# Design review: a nanobody against a Frankiaceae pterin dehydratase

The site on this putative pterin-4-alpha-carbinolamine dehydratase from Frankiaceae poses a mixed chemical problem. A helix sets charged side chains among greasy ones, and beside it a strand exposes backbone groups that otherwise bond to water. A binder has to cover the nonpolar surface while giving partners to the polar groups it buries.

Target sequence: MPTRLDNSAVSTSLEALPGWIGDADRLRLEILVDGDESTAIVDEVMRAADAMDHHPVVEHGPGTTVFTVWTHSAGGVTELDLELARRISAILRSSGVTF

Starting nanobody: EVQLLESGGGEVQPGGSLRLSCAASGFTVSSGDMSWYRQAPGKQREWVSTISSDGSISYAESVKGRFTISRDNAKNTLYLQMSSLRAEDTAVYYCAAEREVLSPYRPRRPYPAFYWGQGTLVTVKP

Backbone model:
């Protein structure tokens, strides 16, 4: 069972996660893509999430896509969320998306 | 491609009325929960009202009795009828849809996604 991180640990971990913001409750990343480009990126992200059995929440706005991650069973951010955020960032870099 | 486009905002006197519309494309407004949110200057976005796929309706306490959410399935449009408007109702109003998405690459593993429009400004004059 993954352990919920406190605000200090999350804040420190965010230093290694450019573009991500958040606290002990959740991590959030906004990217400036929508439409078919967003769909393709989200499909790739969800395949990586499948491999971890841990998935982000996705929001779509005009010109934007937002990923939010937390561990529901822990009530906040865990090491699983940090790993998922790292994988999402890697996918975005390989896709040429600025974030 | 899912899109939500709000309209109907504008300036109105206290006690006045406005009807906001949210034209949806890429999905059917009755297929999931549809909501209105608003964001006043300098404040966080707050929930206003939801109509569920089964027709169940709920409102934030601050608007109950003054606002009515509805949808027109033939026009694929969500509405917010606002009456007895007050200065504190001044905000950008956003339409939102929550949907479960099935990807062709993940056909048996749906995930929840939220879609937002760009918003429409409502100003209630002092």
């Amino acid at each position: 069972m993954p352990t919920r991180l406190d605000n200090s640990a999350v804040s420190t971990s965010l230093e290694a996660l450019p573009g991500w913001i958040g606290d002990a409750d959740r991590l959030r990343l906004e990217i400036l893509v929508d439409g078919d480009e967003s769909t393709a990126i989200v499909d790739e992200v969800m395949r990586a999430a499948d491999a971890m059995d841990h998935h982000p929440v996705v929001e779509h706005g005009p010109g934007t896509t937002v990923f939010t991650v937390w561990t529901h069973s822990a009530g906040g951010v865990t090491e699983l969320d940090l790993e998922l955020a790292r994988r999402i960032s890697a996918i975005l870099r390989s896709s040429g998306v600025t974030f | 491609e899912v899109q939500l486009l709000e309209s109907g905002g504008g300036e109105v006197q206290p006690g006045g009325s406005l009807r906001l519309s949210c034209a949806a494309s890429g999905f059917t407004v009755s297929s999931g929960d549809m909501s209105w949110y608003r964001q006043a200057p300098g404040k966080q976005r707050e929930w206003v009202s939801t109509i569920s796929s089964d027709g169940s309706i709920s409102y934030a306490e601050s608007v109950k009795g003054r606002f009515t959410i509805s949808r027109d399935n033939a026009k694929n449009t969500l509405y917010l009828q606002m009456s007895s408007l007050r200065a504190e109702d001044t905000a950008v109003y956003y339409c939102a849809a929550e949907r479960e998405v099935l990807s062709p690459y993940r056909p048996r593993r749906p995930y929840p996604a939220f879609y937002w429009g760009q918003g429409t400004l409502v100003t209630v004059k002092p």

All structures and effects on binding here are computed, not measured, and may be mistaken. Each variant is built on the incumbent, the best design so far, and compared with it. Residues are numbered sequentially along each chain, not by an antibody scheme.

The starting binder meets the target helix (Val42 to Asp50) with its CDR3 loop. The end of that loop and the adjoining framework run along target Val58 to Pro62.

## The ring beside target His60

Y115M replaces binder Tyr115, which rests against target His60. Predicted affinity is far lower. The variant cannot be placed on the target with confidence, which suggests that a flexible chain is a poor substitute for the flat ring.

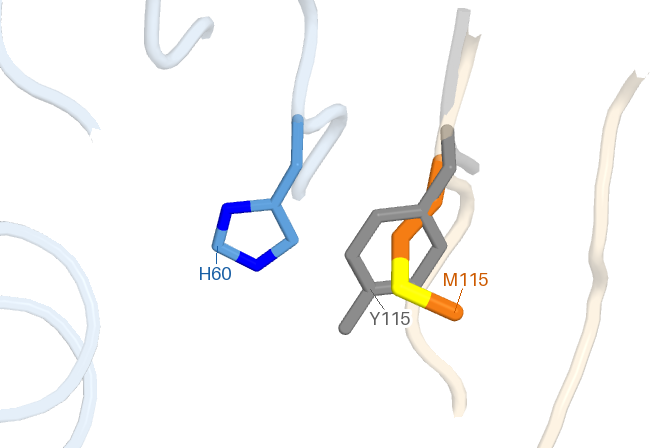
Y115M beside target His60, with the old side chain in gray, the new one in orange and the target in blue. In every panel, a dashed line is a polar contact in that particular model; the text follows the consensus of the predictions, so the two can differ.

Y115H puts a smaller aromatic ring in place of the same tyrosine on target His60. This too gives far lower predicted affinity, and no reliable pose. Tyrosine's size or hydroxyl may matter beyond aromaticity alone.

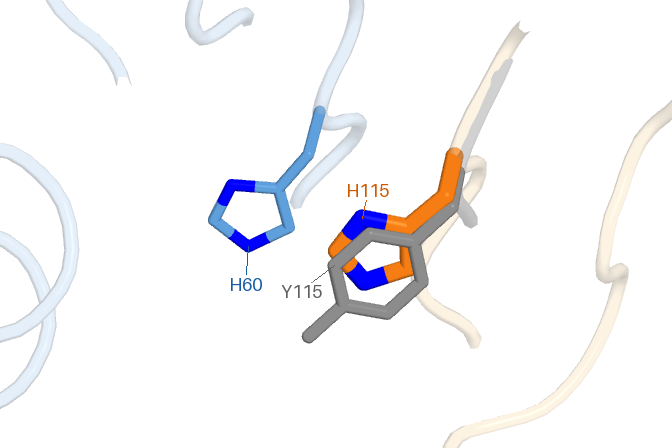
Y115H laid onto the incumbent's pose, with target His60.

## The helix face and the adjoining strand

R106Y removes a binder arginine that lies across target Met46 and Arg47 and forms a salt bridge with Asp50. The variant has lower predicted affinity. Tyrosine touches only Asp50, and binder Ser103 loses its hydrogen bond to target Asp43. The ring probably fails to repay the lost charge pairing and packing.

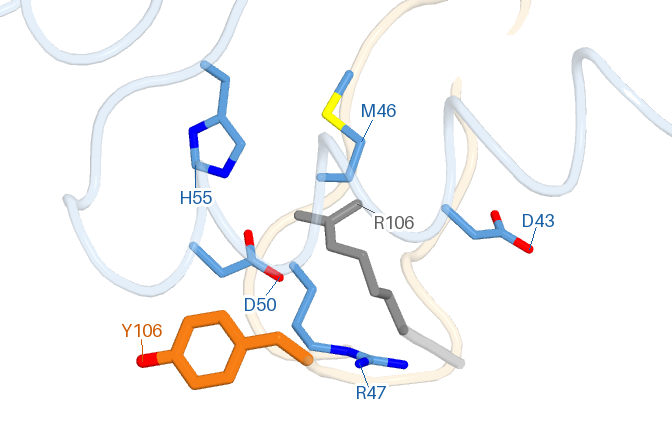
R106Y among target Asp43, Met46, Arg47 and Asp50.

S103G+F114M changes two binder residues: Ser103 hydrogen-bonds to target Asp43, while Phe114 leans on target Glu59 and pairs backbone to backbone with Val58 and His60. Predicted affinity comes out lower, with no dependable model of the complex. Both swaps could add flexibility, but their effects cannot be separated here.

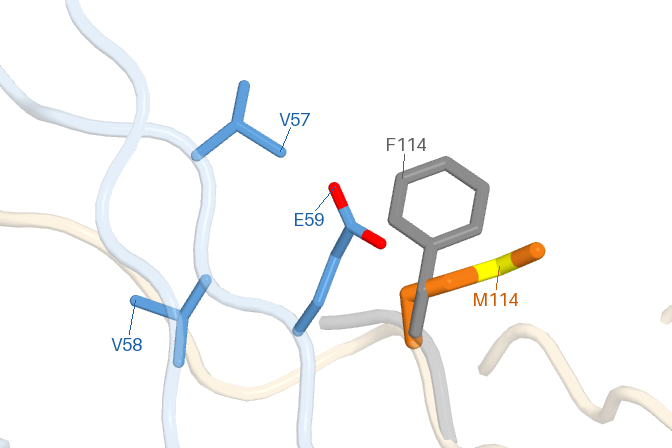
F114M laid onto the incumbent's pose, with target Val57, Val58 and Glu59.

Binder Tyr111 covers target Val42 and Met46, and Y111T exchanges it for threonine. The result is far lower predicted affinity. The pose is uncertain, but threonine is plausibly too short to cover this nonpolar patch.

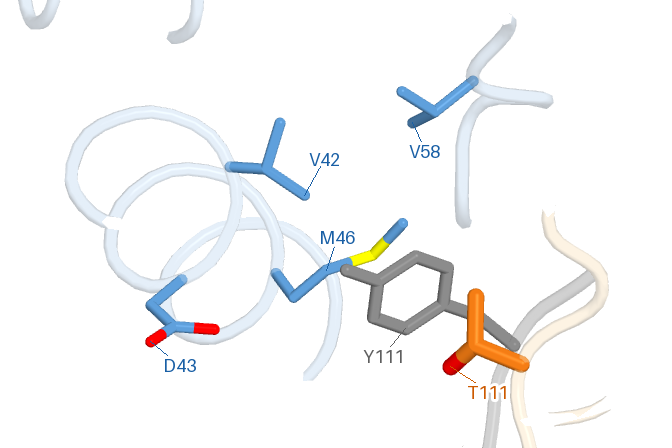
Y111T with target Val42, Asp43, Met46 and Val58.

R109W replaces the other binder arginine that contacts target Asp50 and forms a salt bridge with it. Predicted affinity is much lower, and no convincing pose emerges. The salt bridge is necessarily gone, though trouble accommodating the bulky indole may matter more.

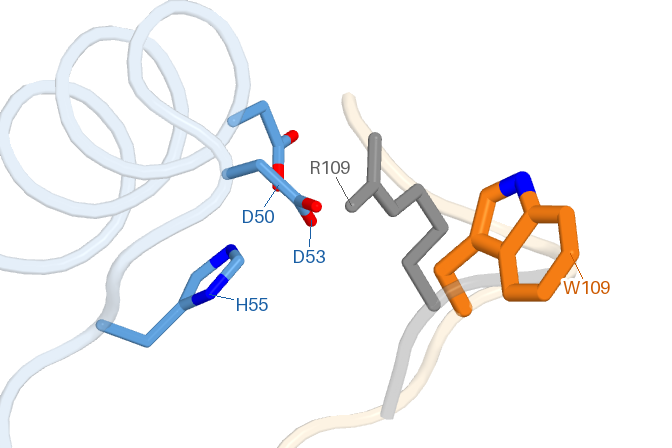
R109W near target Asp50, Asp53 and His55.

## The base of CDR3 and its neighbors

R99V alters binder Arg99, which has no persistent contact with the target. Predicted affinity is about the same, and the swap is not kept. Valine makes no lasting contact either, as expected of a position outside the interface.

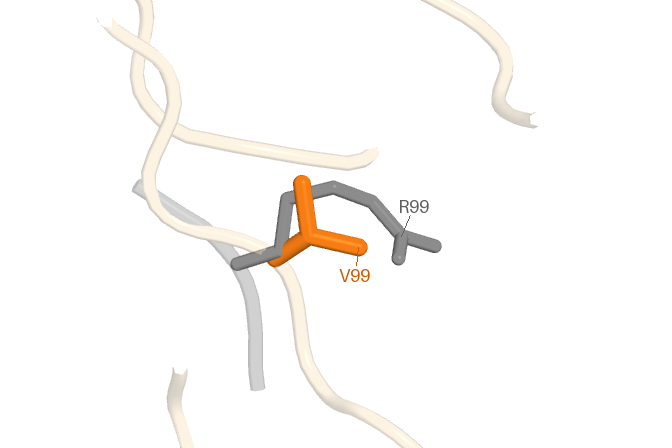
R99V, with no target residue near enough to draw.

Y105I+F114L makes two binder rings aliphatic: Tyr105, which lies against target Asp43, and Phe114 on the target strand. Predicted affinity is essentially unchanged, so the starting design remains the incumbent. Ile105 still meets Asp43, and Leu114 retains the backbone bonds and the Glu59 contact. Neither ring seems essential in this arrangement, although opposing effects could cancel.

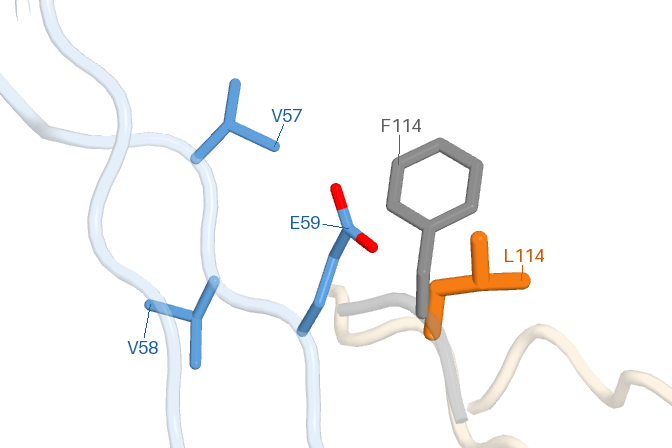
F114L beside target Val57, Val58 and Glu59.

A113Y enlarges binder Ala113, which only grazes target Val58 and His60. Here predicted affinity is far lower. There is no trustworthy pose to inspect, but there may be no room for a ring so close to the paired backbones. Light contact need not mean empty space.

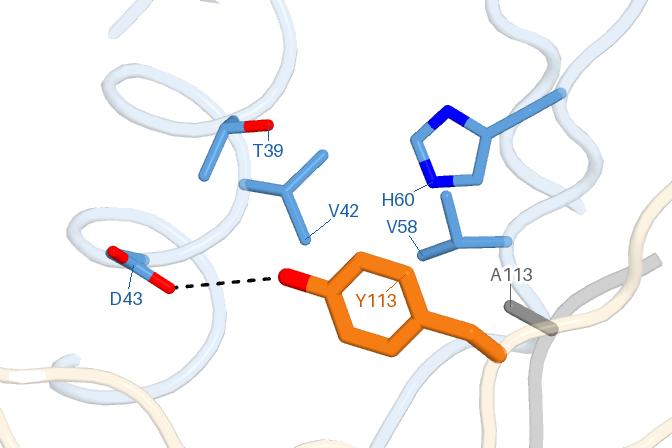
A113Y among target Thr39, Val42, Asp43, Val58 and His60.

## The loop over target Asp43 and Asp50

S103P+R109M removes both the hydrogen bond from binder Ser103 to target Asp43 and the salt bridge from binder Arg109 to target Asp50. Predicted affinity is higher, and this variant becomes the incumbent.

Pro103 just brushes Asp43 and Met109 has no stable contact, but their neighbors rearrange. Binder Pro104 now sits on Asp43, and Tyr105 spreads onto target Met46 and Arg47. Binder Arg106 gives up those two residues along with its own salt bridge to Asp50. Proline's restricted backbone may favor a loop shape that seats Tyr105 better, though neither swap can be credited alone.

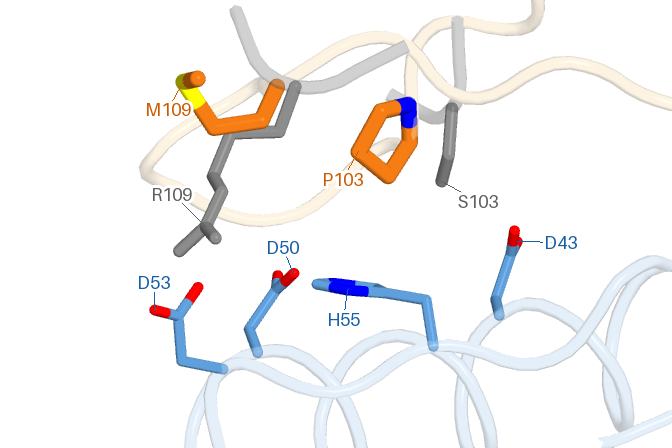
S103P+R109M with target Asp43, Asp50, Asp53 and His55.

Y105L acts on this rearranged loop, where binder Tyr105 lies over target Asp43, Met46 and Arg47 and hydrogen-bonds to Asp50 and the Arg47 backbone. Predicted affinity is far lower. Leucine scarcely reaches Asp43, and binder Pro103 takes over from Pro104 against that residue. The loss of both ring and hydroxyl is the likely cause. Isoleucine was probably tolerated earlier because Tyr105 did much less in the starting loop.

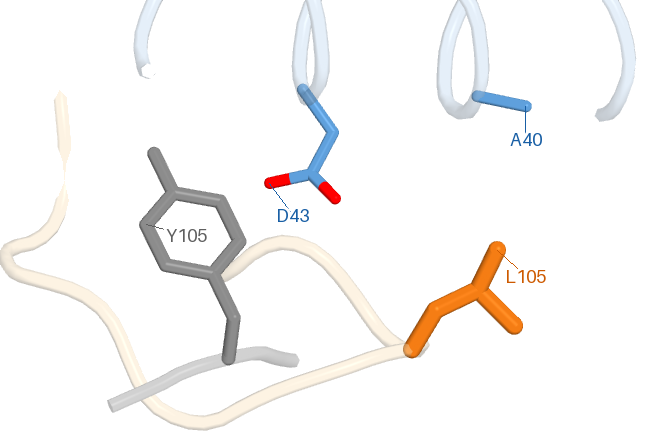
Y105L with target Ala40 and Asp43, the incumbent laid onto the variant's pose.

## The tyrosines on strand and helix

Y115H is now applied to the new incumbent, in which binder Tyr115 still rests on target His60. Once more predicted affinity is far lower, and the binder finds no clear placement. The loop changes apparently leave the preference for tyrosine here intact.

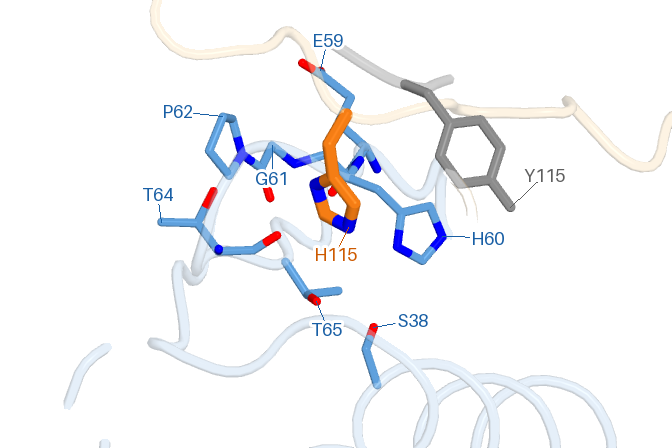
Y115H laid onto the incumbent's pose, with target residues including Glu59, His60, Gly61 and Pro62.

Y111T also returns, with binder Tyr111 now hydrogen-bonding to target Asp43 as well as covering Val42 and Met46. The swap leaves predicted affinity far lower and the pose unresolved. Seeing this in both backgrounds supports the idea that the patch needs a large side chain.

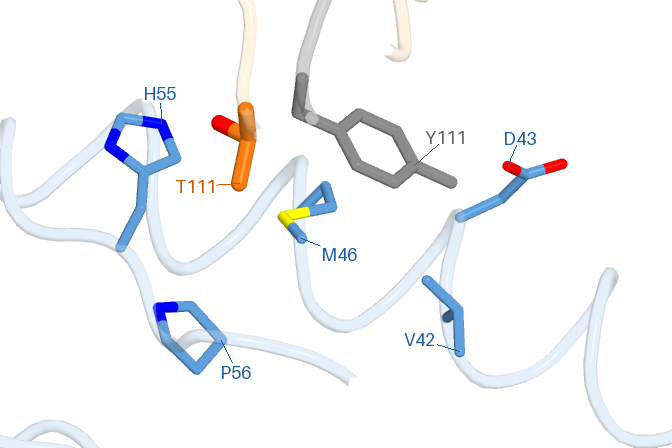
Y111T with target Val42, Asp43, Met46, His55 and Pro56.

## The carboxylate of target Asp43

P104S replaces binder Pro104, which sits against target Asp43. The variant has higher predicted affinity and takes over as incumbent. Ser104 hydrogen-bonds to Asp43 through both its backbone and its side chain. Proline has neither an amide hydrogen nor a hydroxyl, so the gain probably comes from supplying donors to the carboxylate.

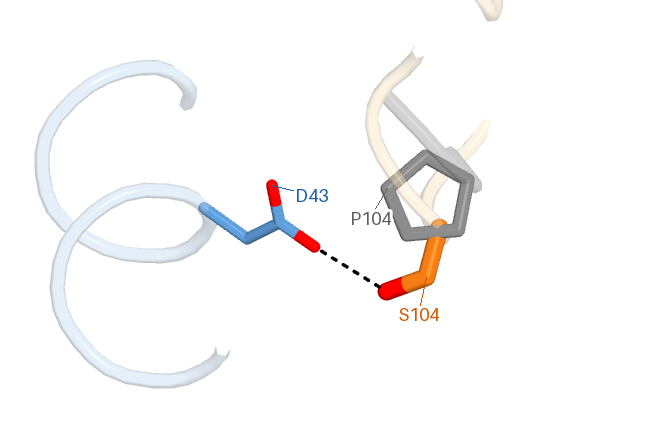
P104S beside target Asp43.

## The strand edge and the neighboring nonpolar patch

F114I changes binder Phe114, which in this incumbent touches target Val57 and Glu59 and shares backbone hydrogen bonds with Val58 and His60. Predicted affinity is higher, and the swap is carried forward. Ile114 keeps the backbone bonds and the Glu59 contact but not Val57, so added contact is not the explanation. Isoleucine branches at its beta carbon and favors extended backbones, which may steady the strand pairing.

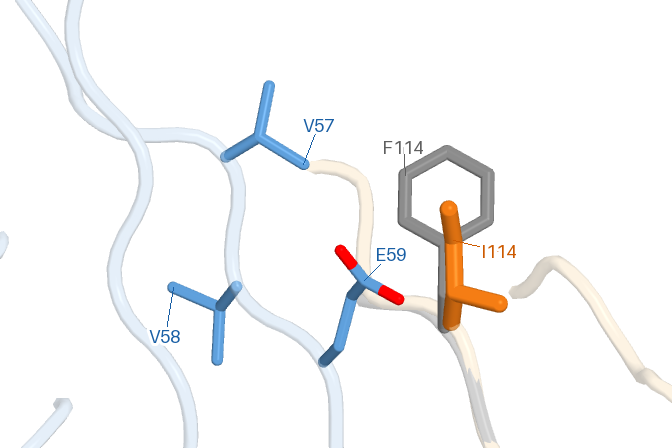
F114I along target Val57, Val58 and Glu59.

I114M trades that isoleucine, bonded to target Val58 and His60 and lying on Glu59, for an unbranched chain. Far lower predicted affinity follows. Methionine makes the same contacts, so they do not account for the drop. Its flexibility may support the strand less well than the ring or branched chains tried here.

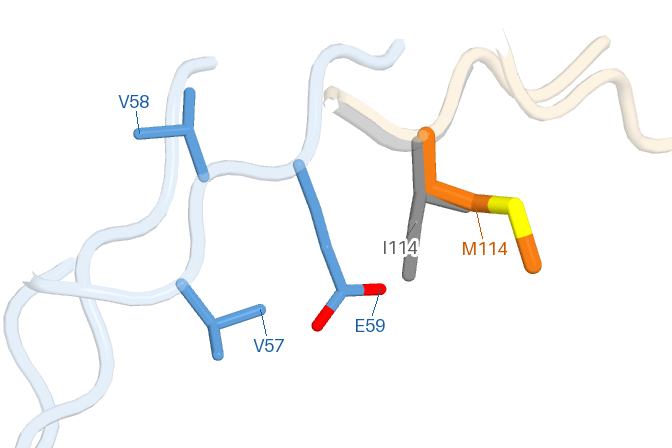
I114M along target Val57, Val58 and Glu59.

Y111F+A113F takes the hydroxyl from binder Tyr111, which covers target Val42 and Met46, and enlarges Ala113, in glancing contact with target Val58 and His60. Predicted affinity is much lower, with no credible pose. Crowding at 113 would agree with A113Y, but Y111F is not tested alone, so the value of the hydroxyl remains unknown.

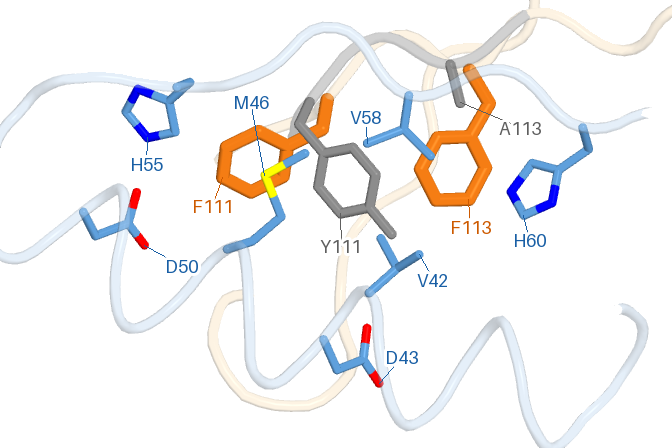
Y111F+A113F with target residues including Val42, Met46, Val58 and His60.

## The whole interface

The best design carries S103P+P104S+R109M+F114I. Its predicted affinity is far higher than that of the starting nanobody, and its interface is modelled with confidence.

Final sequence: EVQLLESGGGEVQPGGSLRLSCAASGFTVSSGDMSWYRQAPGKQREWVSTISSDGSISYAESVKGRFTISRDNAKNTLYLQMSSLRAEDTAVYYCAAEREVLPSYRPRMPYPAIYWGQGTLVTVKP

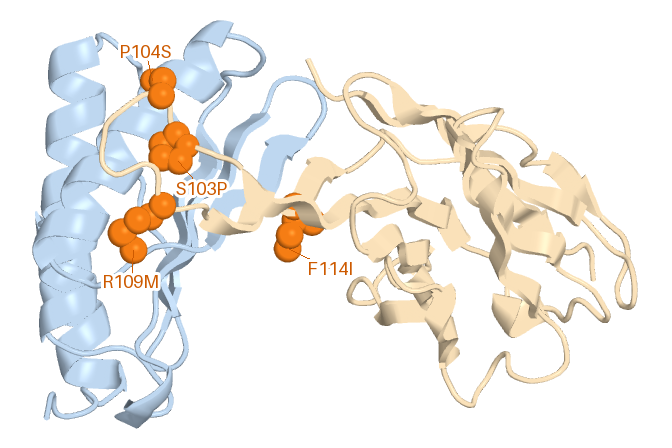
The final complex, with the target in pale blue, the binder in pale orange and the side chains changed from the start as orange spheres.

On the target helix, the predictions favor hydrogen-bond donors and broad rings. Binder Ser104 satisfies target Asp43, and Tyr111 covers target Val42 and Met46. Binder Tyr105 spans target Asp43, Met46 and Arg47 while bonding to Asp50 and the helix backbone. That seating arrives with Pro103 and Met109 together, and needs no salt bridge to Asp50.

On the target strand, they favor backbone pairing through binder positions 114 and 116, with beta-branched isoleucine the best residue tried at 114 and tyrosine at 115 against target His60. Framework Trp116 bonds to target Glu59 and His60, and Gln118 meets target Pro62, though neither binder residue is varied.

The predictions argue against large rings at binder position 113, tryptophan at 109, methionine at 114 and, in the starting loop, tyrosine at 106. They also disfavor the smaller replacements tried for Tyr111 and Tyr115, and for Tyr105 once it lies across the helix.